Biochemist: The target is a DUF6879 family protein from Streptomyces.

Target sequence: MPETYAPALVPERGERLVRETYRKDFRERSAALRDADSWKLERRQHFEEQGSPSRDALRRGDWEESLRLMHERGDALAAAAREDQRQGHAFHRVRVVEEPLTPYLQWELHSLRQQAQFGARVRVVSAESVAAVEQSGPLPELVVLGGRTLFNILYSDAGHPQGAIRFTEPDVVAEWEHYITSLYKSGEEIASYFERVVAHLPAPTRACRLDLAGLACPGTAPRRVVVGRHGSAMTPSSALRSTAPDPAP

Starting binder: MVDFLDMSDEEIRAYLRGLARAYRFGDPDFDPHAERYLAAFSRHLGEPDPERRRRIREELAAI

Modelled complex:
């Protein structure tokens, strides 16, 4: 029943952190977690992340190289997962997904599938299933660390990170952790979603421009390959887009 | 400013654990060398020889 409304997120009850302060604070607080869990609510369909050679290859339109680079990090992910297990930490992600998938989201779902093979607990929630809650605006980008810290992560319209608002009041943190947990319980395991929706898709196209709902990049000739997804197929209106190149990475 | 050469093995592990968690949590604004740090984390965790761990620390300092 509380799922009809998201908790309040009042900026004045938090502390605004500029980008570098947020990165340091997040790193230190997350590294200190022992016998505690973390929760992420992820709503945006596109981000402009840095520091990922796989993502850079995607920006260049080189899908095969992107996947190859993604798979090369497996030993490092396994080691991080062993460290989490040793410290009693588990990470949970609720990924809110719009269909048709943006090129970023198609790429990210491969990454999340891989991360789930190494201990991340990832579930997909359809944007349609939260539409009632989002009548007053989209769900925020959030991370909860160990039931003690909530970060509302801030982004430009284009998806560039711009720091965060940190909340440490116990009631605020607990309400949001509970809400994210309830969404997680309603979600579909990433392995199941991936096999059902993602595994058969052709490579995403490189040249997309943003629309109001995010990037929608219908494939060129391979668009016909998604015919087998009748009820969940993207509408033809999302196929009409400019071929203008994306900004440099 | 991080000075990897002045950090103990445990301090390096904590620093890299935080970066690995930031990377896995999908913070798009983390270090542009994030995957190099993640690879170093993997190697440091698996390296029993203190001298080889020190060399990994030197690699980190050069990033």
């Amino acid at each position: 029943m509380p799922e009809t409304y998201a908790p309040a997120l009042v900026p004045e009850r938090g502390e605004r952190l500029v980008r570098e302060t947020y990165r340091k604070d997040f790193r230190e607080r997350s590294a200190a977690l022992r016998d505690a869990d973390s929760w992420k609510l992820e709503r945006r369909q596109h981000f402009e992340e840095q520091g990922s050679p796989s993502r850079d290859a995607l920006r260049r339109g080189d899908w095969e190289e992107s996947l190859r680079l993604m798979h090369e990090r497996g030993d490092a992910l396994a080691a991080a997962a062993r460290e989490d297990q040793r410290q009693g930490h588990a990470f949970h992600r609720v990924r809110v997904v719009e269909e048709p998938l943006t090129p970023y989201l198609q790429w990210e779902l491969h990454s999340l599938r891989q991360q789930a093979q190494f201990g991340a607990r990832v579930r997909v929630v359809s944007a349609e299933s939260v539409a009632a809650v989002e009548q007053s605006g989209p769900l925020p980008e959030l991370v909860v660390l160990g039931g003690r810290t909530l970060f509302n992560i801030l982004y430009s319209d284009a998806g560039h990170p711009q720091g965060a608002i940190r909340f440490t009041e116990p009631d605020v943190v607990a309400e949001w952790e509970h809400y994210i947990t309830s969404l997680y319980k309603s979600g579909e395991e990433i392995a199941s979603y991936f096999e059902r929706v993602v595994a058969h898709l052709p490579a995403p196209t490189r040249a997309c421009r943003l629309d109001l709902a995010g990037l929608a990049c219908p494939g060129t000739a391979p668009r016909r390959v998604v015919v087998g997804r009748h009820g969940s197929a993207m509408t033809p209106s999302s196929a009409l887009r400019s071929t203008a190149p994306d900004p440099a990475p | 400013m991080v000075d990897f050469l002045d950090m103990s093995d445990e301090e390096i592990r904590a620093y890299l654990r935080g970066l690995a968690r930031a990377y896995r949590f999908g913070d798009p604004d983390f270090d542009p060398h994030a995957e190099r740090y993640l690879a170093a984390f993997s190697r440091h965790l698996g390296e029993p020889d203190p001298e080889r761990r020190r060399r990994i620390r030197e690699e980190l300092a050069a990033i």

Structural biologist: Every structure and binding change here comes from a model's predictions, not from measurement.

Biochemist: The first round substitutes A to I at binder position 14 and A to P at position 34. The alanines only graze target A31 and G51, respectively. Does this variant lose affinity?

Structural biologist: Yes, predicted affinity is lost, so the starting binder remains the template. Neither replacement gains real contact. The binder shifts, and its E35 loses a salt bridge to target R73, perhaps because proline disturbs the second helix.

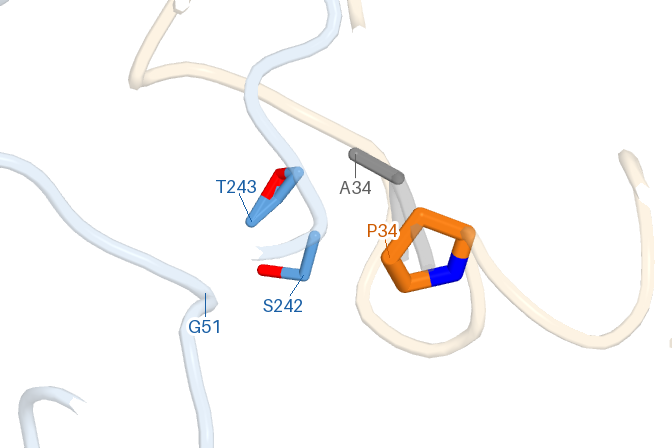
A to P at position 34 near target G51, with the old side chain gray, the new one orange and target residues blue. The close-ups each come from a single predicted structure, whose polar contacts are dashed; only those that persist from model to model count as bonds in the text.

Biochemist: Next come A to F at position 14 and D to F at position 27, where the loop aspartate just brushes target Y22. Is the binder improved?

Structural biologist: It appears so in the model, and this becomes the template. Binder F14 rests against target E28, A31 and A32, while binder F27 nestles among target F26, K40, V143 and I153. Both rings plausibly bury surface that was going unused, though their contributions can't be separated.

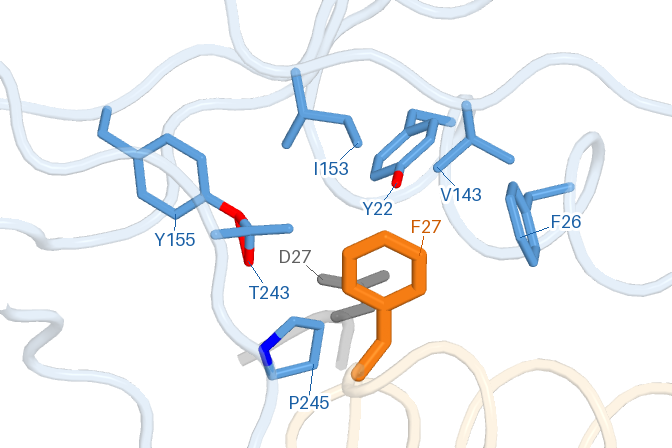
D to F at position 27, with target Y22, F26, V143 and I153.

Biochemist: In the second helix, L38 touches target A76 and L77, and S42 touches target A76. Do L to G at position 38 and S to Y at position 42 reduce binding?

Structural biologist: Yes, they reduce predicted binding. The glycine makes no lasting contact, and the tyrosine meets target A79 instead. Giving up leucine's hydrophobic packing probably costs something, and glycine may also loosen the helix.

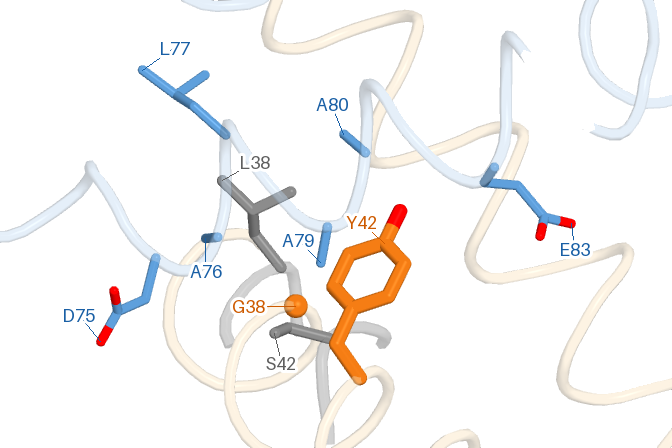
L to G at position 38 and S to Y at position 42, with target A76, L77 and A79.

Biochemist: Now take F to Y at position 41 and S to A at position 42, where the old residues lie against target A80 and A76, respectively. Is affinity lost?

Structural biologist: No, predicted affinity rises, and both substitutions join the template. Each keeps its partner. Binder R17 and R21 gain hydrogen bonds to target Q87, while R17 gives up its salt bridge to target E83. Alanine may steady the helix, but the local contacts don't explain the gain.

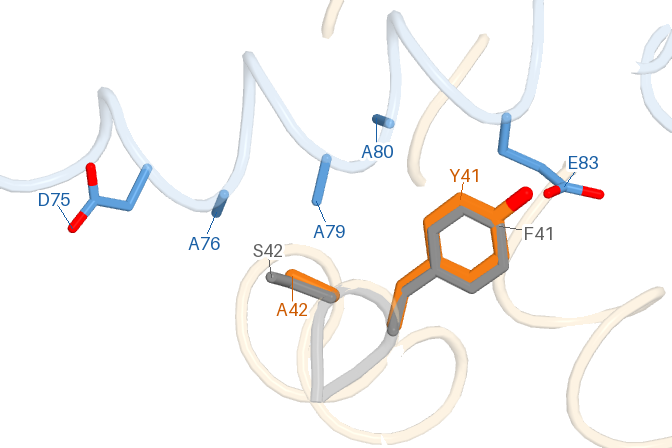
F to Y at position 41 and S to A at position 42, with target A76 and A80.

Biochemist: Binder F14 covers target E28, A31 and A32, while binder A39 hardly reaches target A76. Do F to D at position 14 and A to G at position 39 improve the binder?

Structural biologist: It appears not; predicted binding worsens sharply. Both new residues only skim the target. Aspartate likely sacrifices the ring's packing while bringing negative charge near target E28, and glycine may weaken the helix.

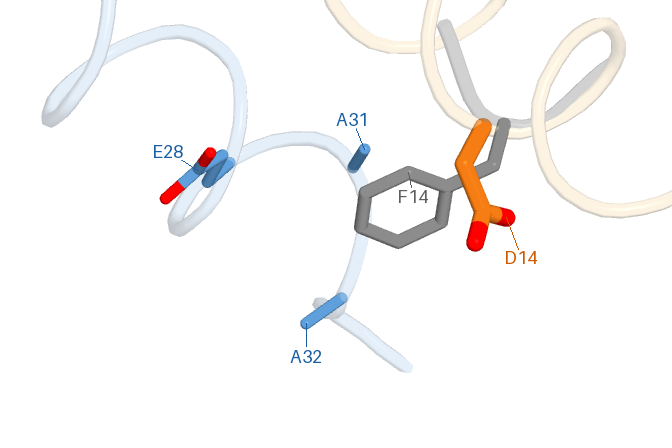
F to D at position 14, with target E28, A31 and A32.

Biochemist: Consider R to E at position 17 and F to W at position 30. The arginine hydrogen-bonds to target Q87 and the A31 backbone; the phenylalanine contacts target Y22, R23 and F26. Is binding reduced?

Structural biologist: Yes, greatly, in the prediction, and the binder repositions. The glutamate forms salt bridges with target R34 and R86, but loses the backbone bond and approaches the similarly charged E83. The tryptophan leaves target Y22 and F26, touching R23 and R27. The new charge pairs apparently can't replace the original fit.

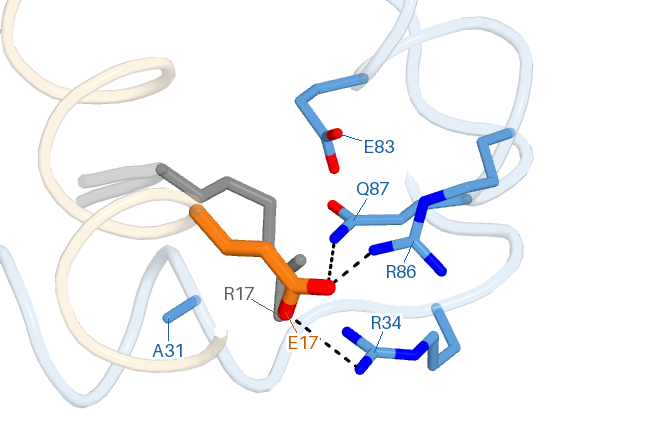
R to E at position 17, with target A31, R34, E83, R86 and Q87.

Biochemist: What about F to E at position 14 and F to N at position 25? Binder F14 has its patch around target A31. Binder F25 sits among target F26, S38, H89, F91 and L145, its backbone bonding to target K40 and R93. Does the variant lose affinity?

Structural biologist: Yes, modelled affinity falls. The glutamate scarcely meets target A31, the asparagine retains only target F26 and F91, and the binder moves. A small polar side chain probably leaves that largely hydrophobic pocket underfilled.

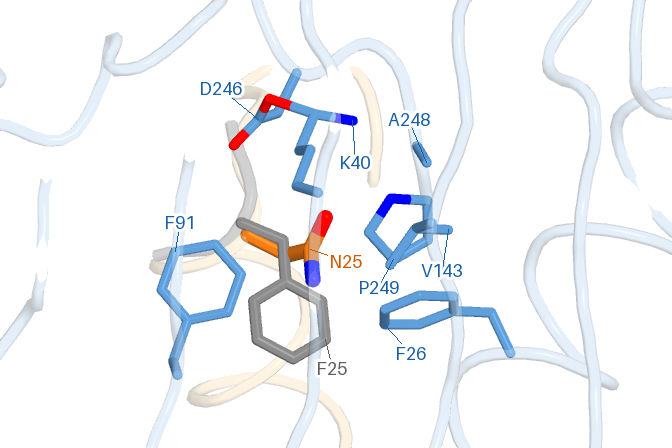
F to N at position 25, with target F26, K40 and F91.

Biochemist: Binder R21 forms a salt bridge with target D84 and hydrogen-bonds to target Q87 and the S30 and L33 backbones. Binder E35 touches target P53 and pairs with R73. Is the binder improved by R to N at position 21 and E to S at position 35?

Structural biologist: It appears not; computed binding is much weaker, with a shifted pose. The asparagine holds only target S30, and the serine has no stable partner. Both seem too short to span these gaps, and neither can form a salt bridge.

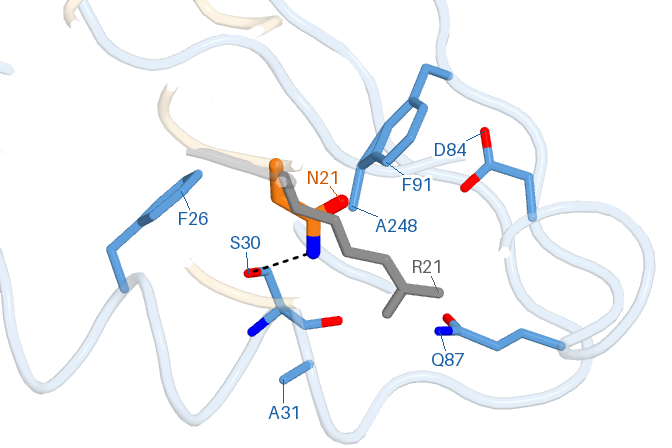
R to N at position 21, with target S30, D84 and Q87.

Biochemist: Do F to Q at position 30 and Y to W at position 41 reduce binding? The phenylalanine lies against target Y22, R23 and F26, the tyrosine against target A80.

Structural biologist: Yes, predicted binding drops steeply. The glutamine keeps only target R23, and the tryptophan trades target A80 for E83. Binder R17 and R21 also lose their bonds to target Q87. Lost aromatic packing is a likely cause, though tryptophan's bulk could contribute.

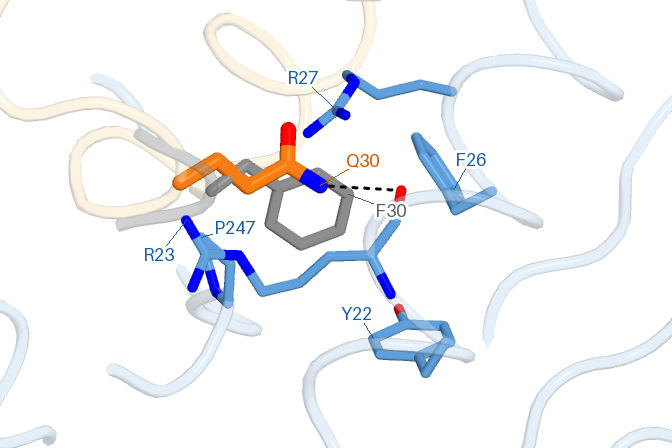
F to Q at position 30, with target Y22, R23 and F26.

Biochemist: Next are R to T at position 21, at the arginine linking target S30, L33, D84 and Q87, and Y to F at position 41, restoring the original ring beside target A80. Does affinity suffer?

Structural biologist: Yes, the model predicts a large loss. The threonine touches target F26 and S30 without any of arginine's polar bonds, and the phenylalanine meets target E83. I suspect the missing arginine network, but this doesn't isolate the value of tyrosine's hydroxyl.

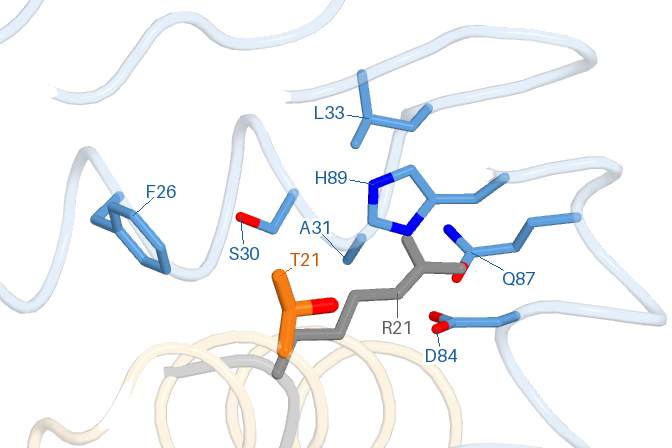
R to T at position 21, with target F26, S30, D84 and Q87.

Biochemist: Binder L19 leans on target R27, and binder E35 contacts target P53 and R73. Is the binder improved by L to Y at position 19 and E to Y at position 35?

Structural biologist: It appears not; predicted binding worsens. Binder Y19 adds a hydrogen bond to target R27, and binder Y35 lies along target G51, S52 and P53. But the R73 salt bridge disappears and binder Y15 leaves target R27, losses that may outweigh the additions.

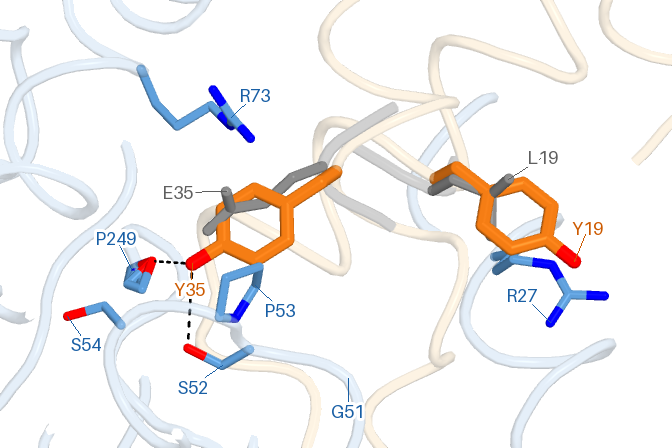
L to Y at position 19 and E to Y at position 35, with target R27, G51, S52, P53 and R73.

Biochemist: Take F to N at position 14 and L to Y at position 38. The old residues cover the target's A31 patch and its A76 and L77, respectively. Is binding reduced?

Structural biologist: Yes, markedly, according to the model. The asparagine just grazes target A31, and the tyrosine moves over to target A79 and A80. With the earlier glycine result, this suggests leucine's size suits its site, although removing binder F14 could account for much of the drop.

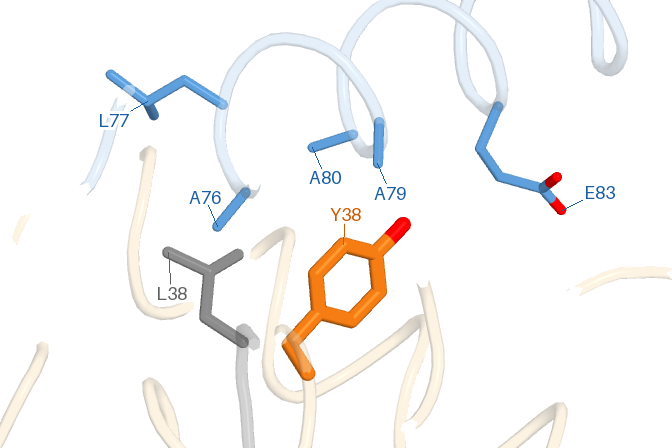
L to Y at position 38, with target A76, L77, A79 and A80.

Biochemist: Then there are R to Q at position 21 and D to H at position 29. The arginine ties target D84 and Q87 to backbone near S30; the aspartate forms a salt bridge with target R23 and contacts Q50. Does this variant lose affinity?

Structural biologist: Yes, it is expected to, and the pose changes. The glutamine hydrogen-bonds to target D84 and Q87 but misses the backbone. The histidine keeps main-chain bonds to target R23 and Q50 and touches E49 and P161. Neither forms a salt bridge, suggesting that charge matters at one or both sites.

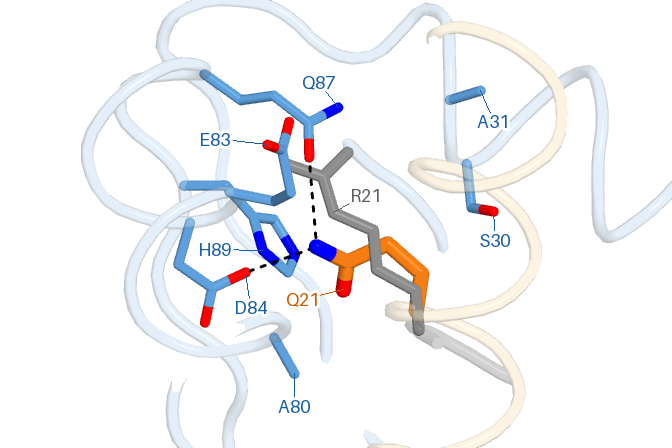
R to Q at position 21, with target S30, D84 and Q87.

Biochemist: R to K at position 21 preserves the charge facing target D84. It comes with F to L at position 30, where the ring meets target Y22, R23 and F26. Is that an improvement?

Structural biologist: It appears not; modelled binding is far weaker and the binder shifts. Lysine keeps the D84 salt bridge and bonds to target Q87 and H89, but loses the S30 and L33 backbone bonds. Leucine finds no consistent contact. Arginine's branched tip and phenylalanine's flat ring may both be hard to replace.

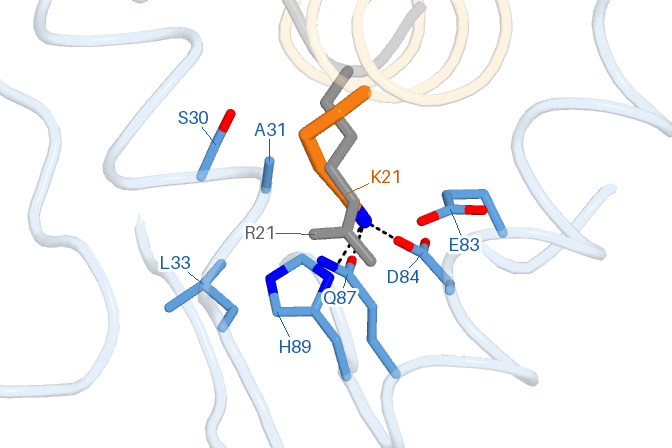
R to K at position 21, with target S30, L33, D84, Q87 and H89.

Biochemist: Binder F14 sits over target A31 and its neighbors, and binder F27 among target F26, K40, V143 and I153. Do F to N at position 14 and F to Y at position 27 reduce binding?

Structural biologist: Yes, in the prediction they do. Asparagine again makes little contact. Tyrosine hydrogen-bonds to target Y22 and keeps F26, but leaves K40, V143 and I153. Its hydroxyl may draw the ring away from the hydrophobic surface, though either substitution could cause the loss.

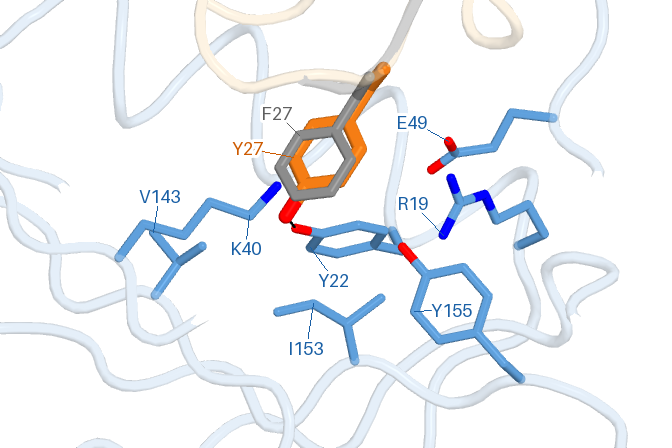
F to Y at position 27, with target Y22, K40, V143 and I153.

Biochemist: How about F to H at position 14, at the ring on target E28, A31 and A32, plus L to R at position 45, where leucine touches target E83? Is affinity lost?

Structural biologist: Yes, predicted affinity falls a long way. Histidine bonds to target E28 and touches A31 but misses A32. Arginine pairs with target E83, yet also approaches the positive R86. Reduced packing and charge repulsion may outweigh the new bonds.

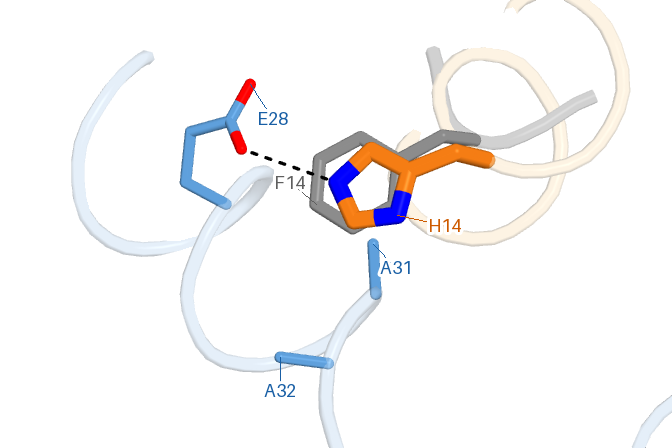
F to H at position 14, with target E28, A31 and A32.

Biochemist: Binder R24 runs along target L77, A80 and A81, pairs with D84 and bonds through its backbone to R93. Binder F30 contacts target Y22, R23 and F26. Is the binder improved by R to H at position 24 and F to V at position 30?

Structural biologist: It appears not; computed binding worsens and the binder settles differently. Histidine retains only target L77, and valine barely reaches target R23. Both probably lack the necessary reach, and histidine also forfeits the salt bridge.

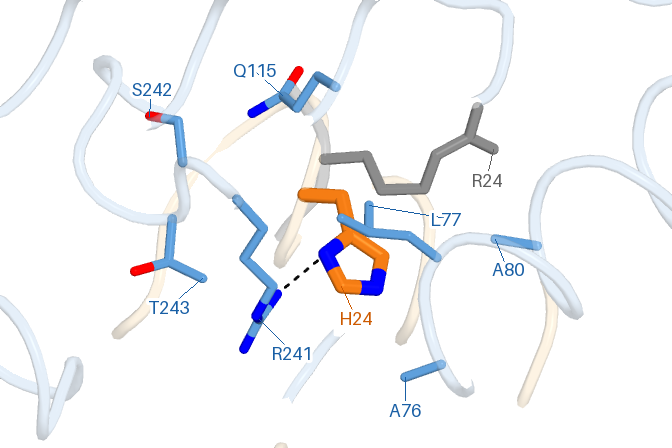
R to H at position 24, with target L77 and A80.

Biochemist: Which design is best overall?

Structural biologist: The template from round four, carrying F14, F27, Y41 and A42. Its interface is confidently modelled, and its predicted binding is far better than the starting binder's.

Final binder: MVDFLDMSDEEIRFYLRGLARAYRFGFPDFDPHAERYLAAYARHLGEPDPERRRRIREELAAI

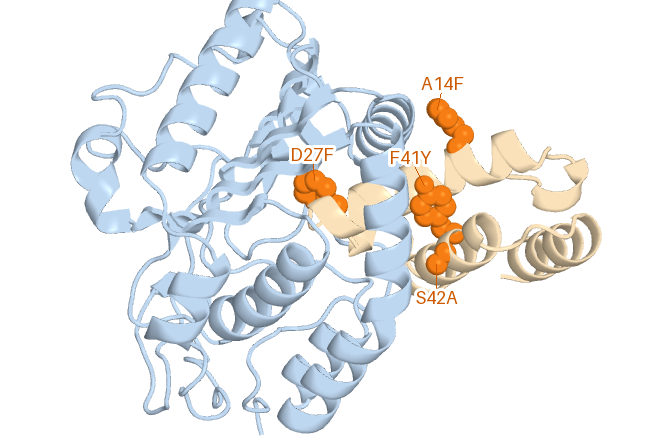
The final complex, with the target pale blue, the binder pale orange and side chains that differ from the start as orange spheres.

Biochemist: So what does this target want from a binder?

Structural biologist: The substitutions came in pairs, so individual preferences are inferences. The predictions favor phenylalanine at binder positions 25, 27 and 30, clustered around target F26, and at position 14, over target A31. They favor arginine at 17, 21 and 24, collectively reaching target D84, Q87 and nearby backbone, and acidic residues at 29 and 35, facing target R23 and R73. On the second helix, they favor leucine at 38 and 45, with tyrosine at 41 alongside alanine at 42.

They argue against shrinking the phenylalanines or making them polar, replacing those arginines, and putting glycine or proline in the second helix. Extra bulk or a new polar bond tends to fare poorly when it comes at the expense of existing packing or charge pairs.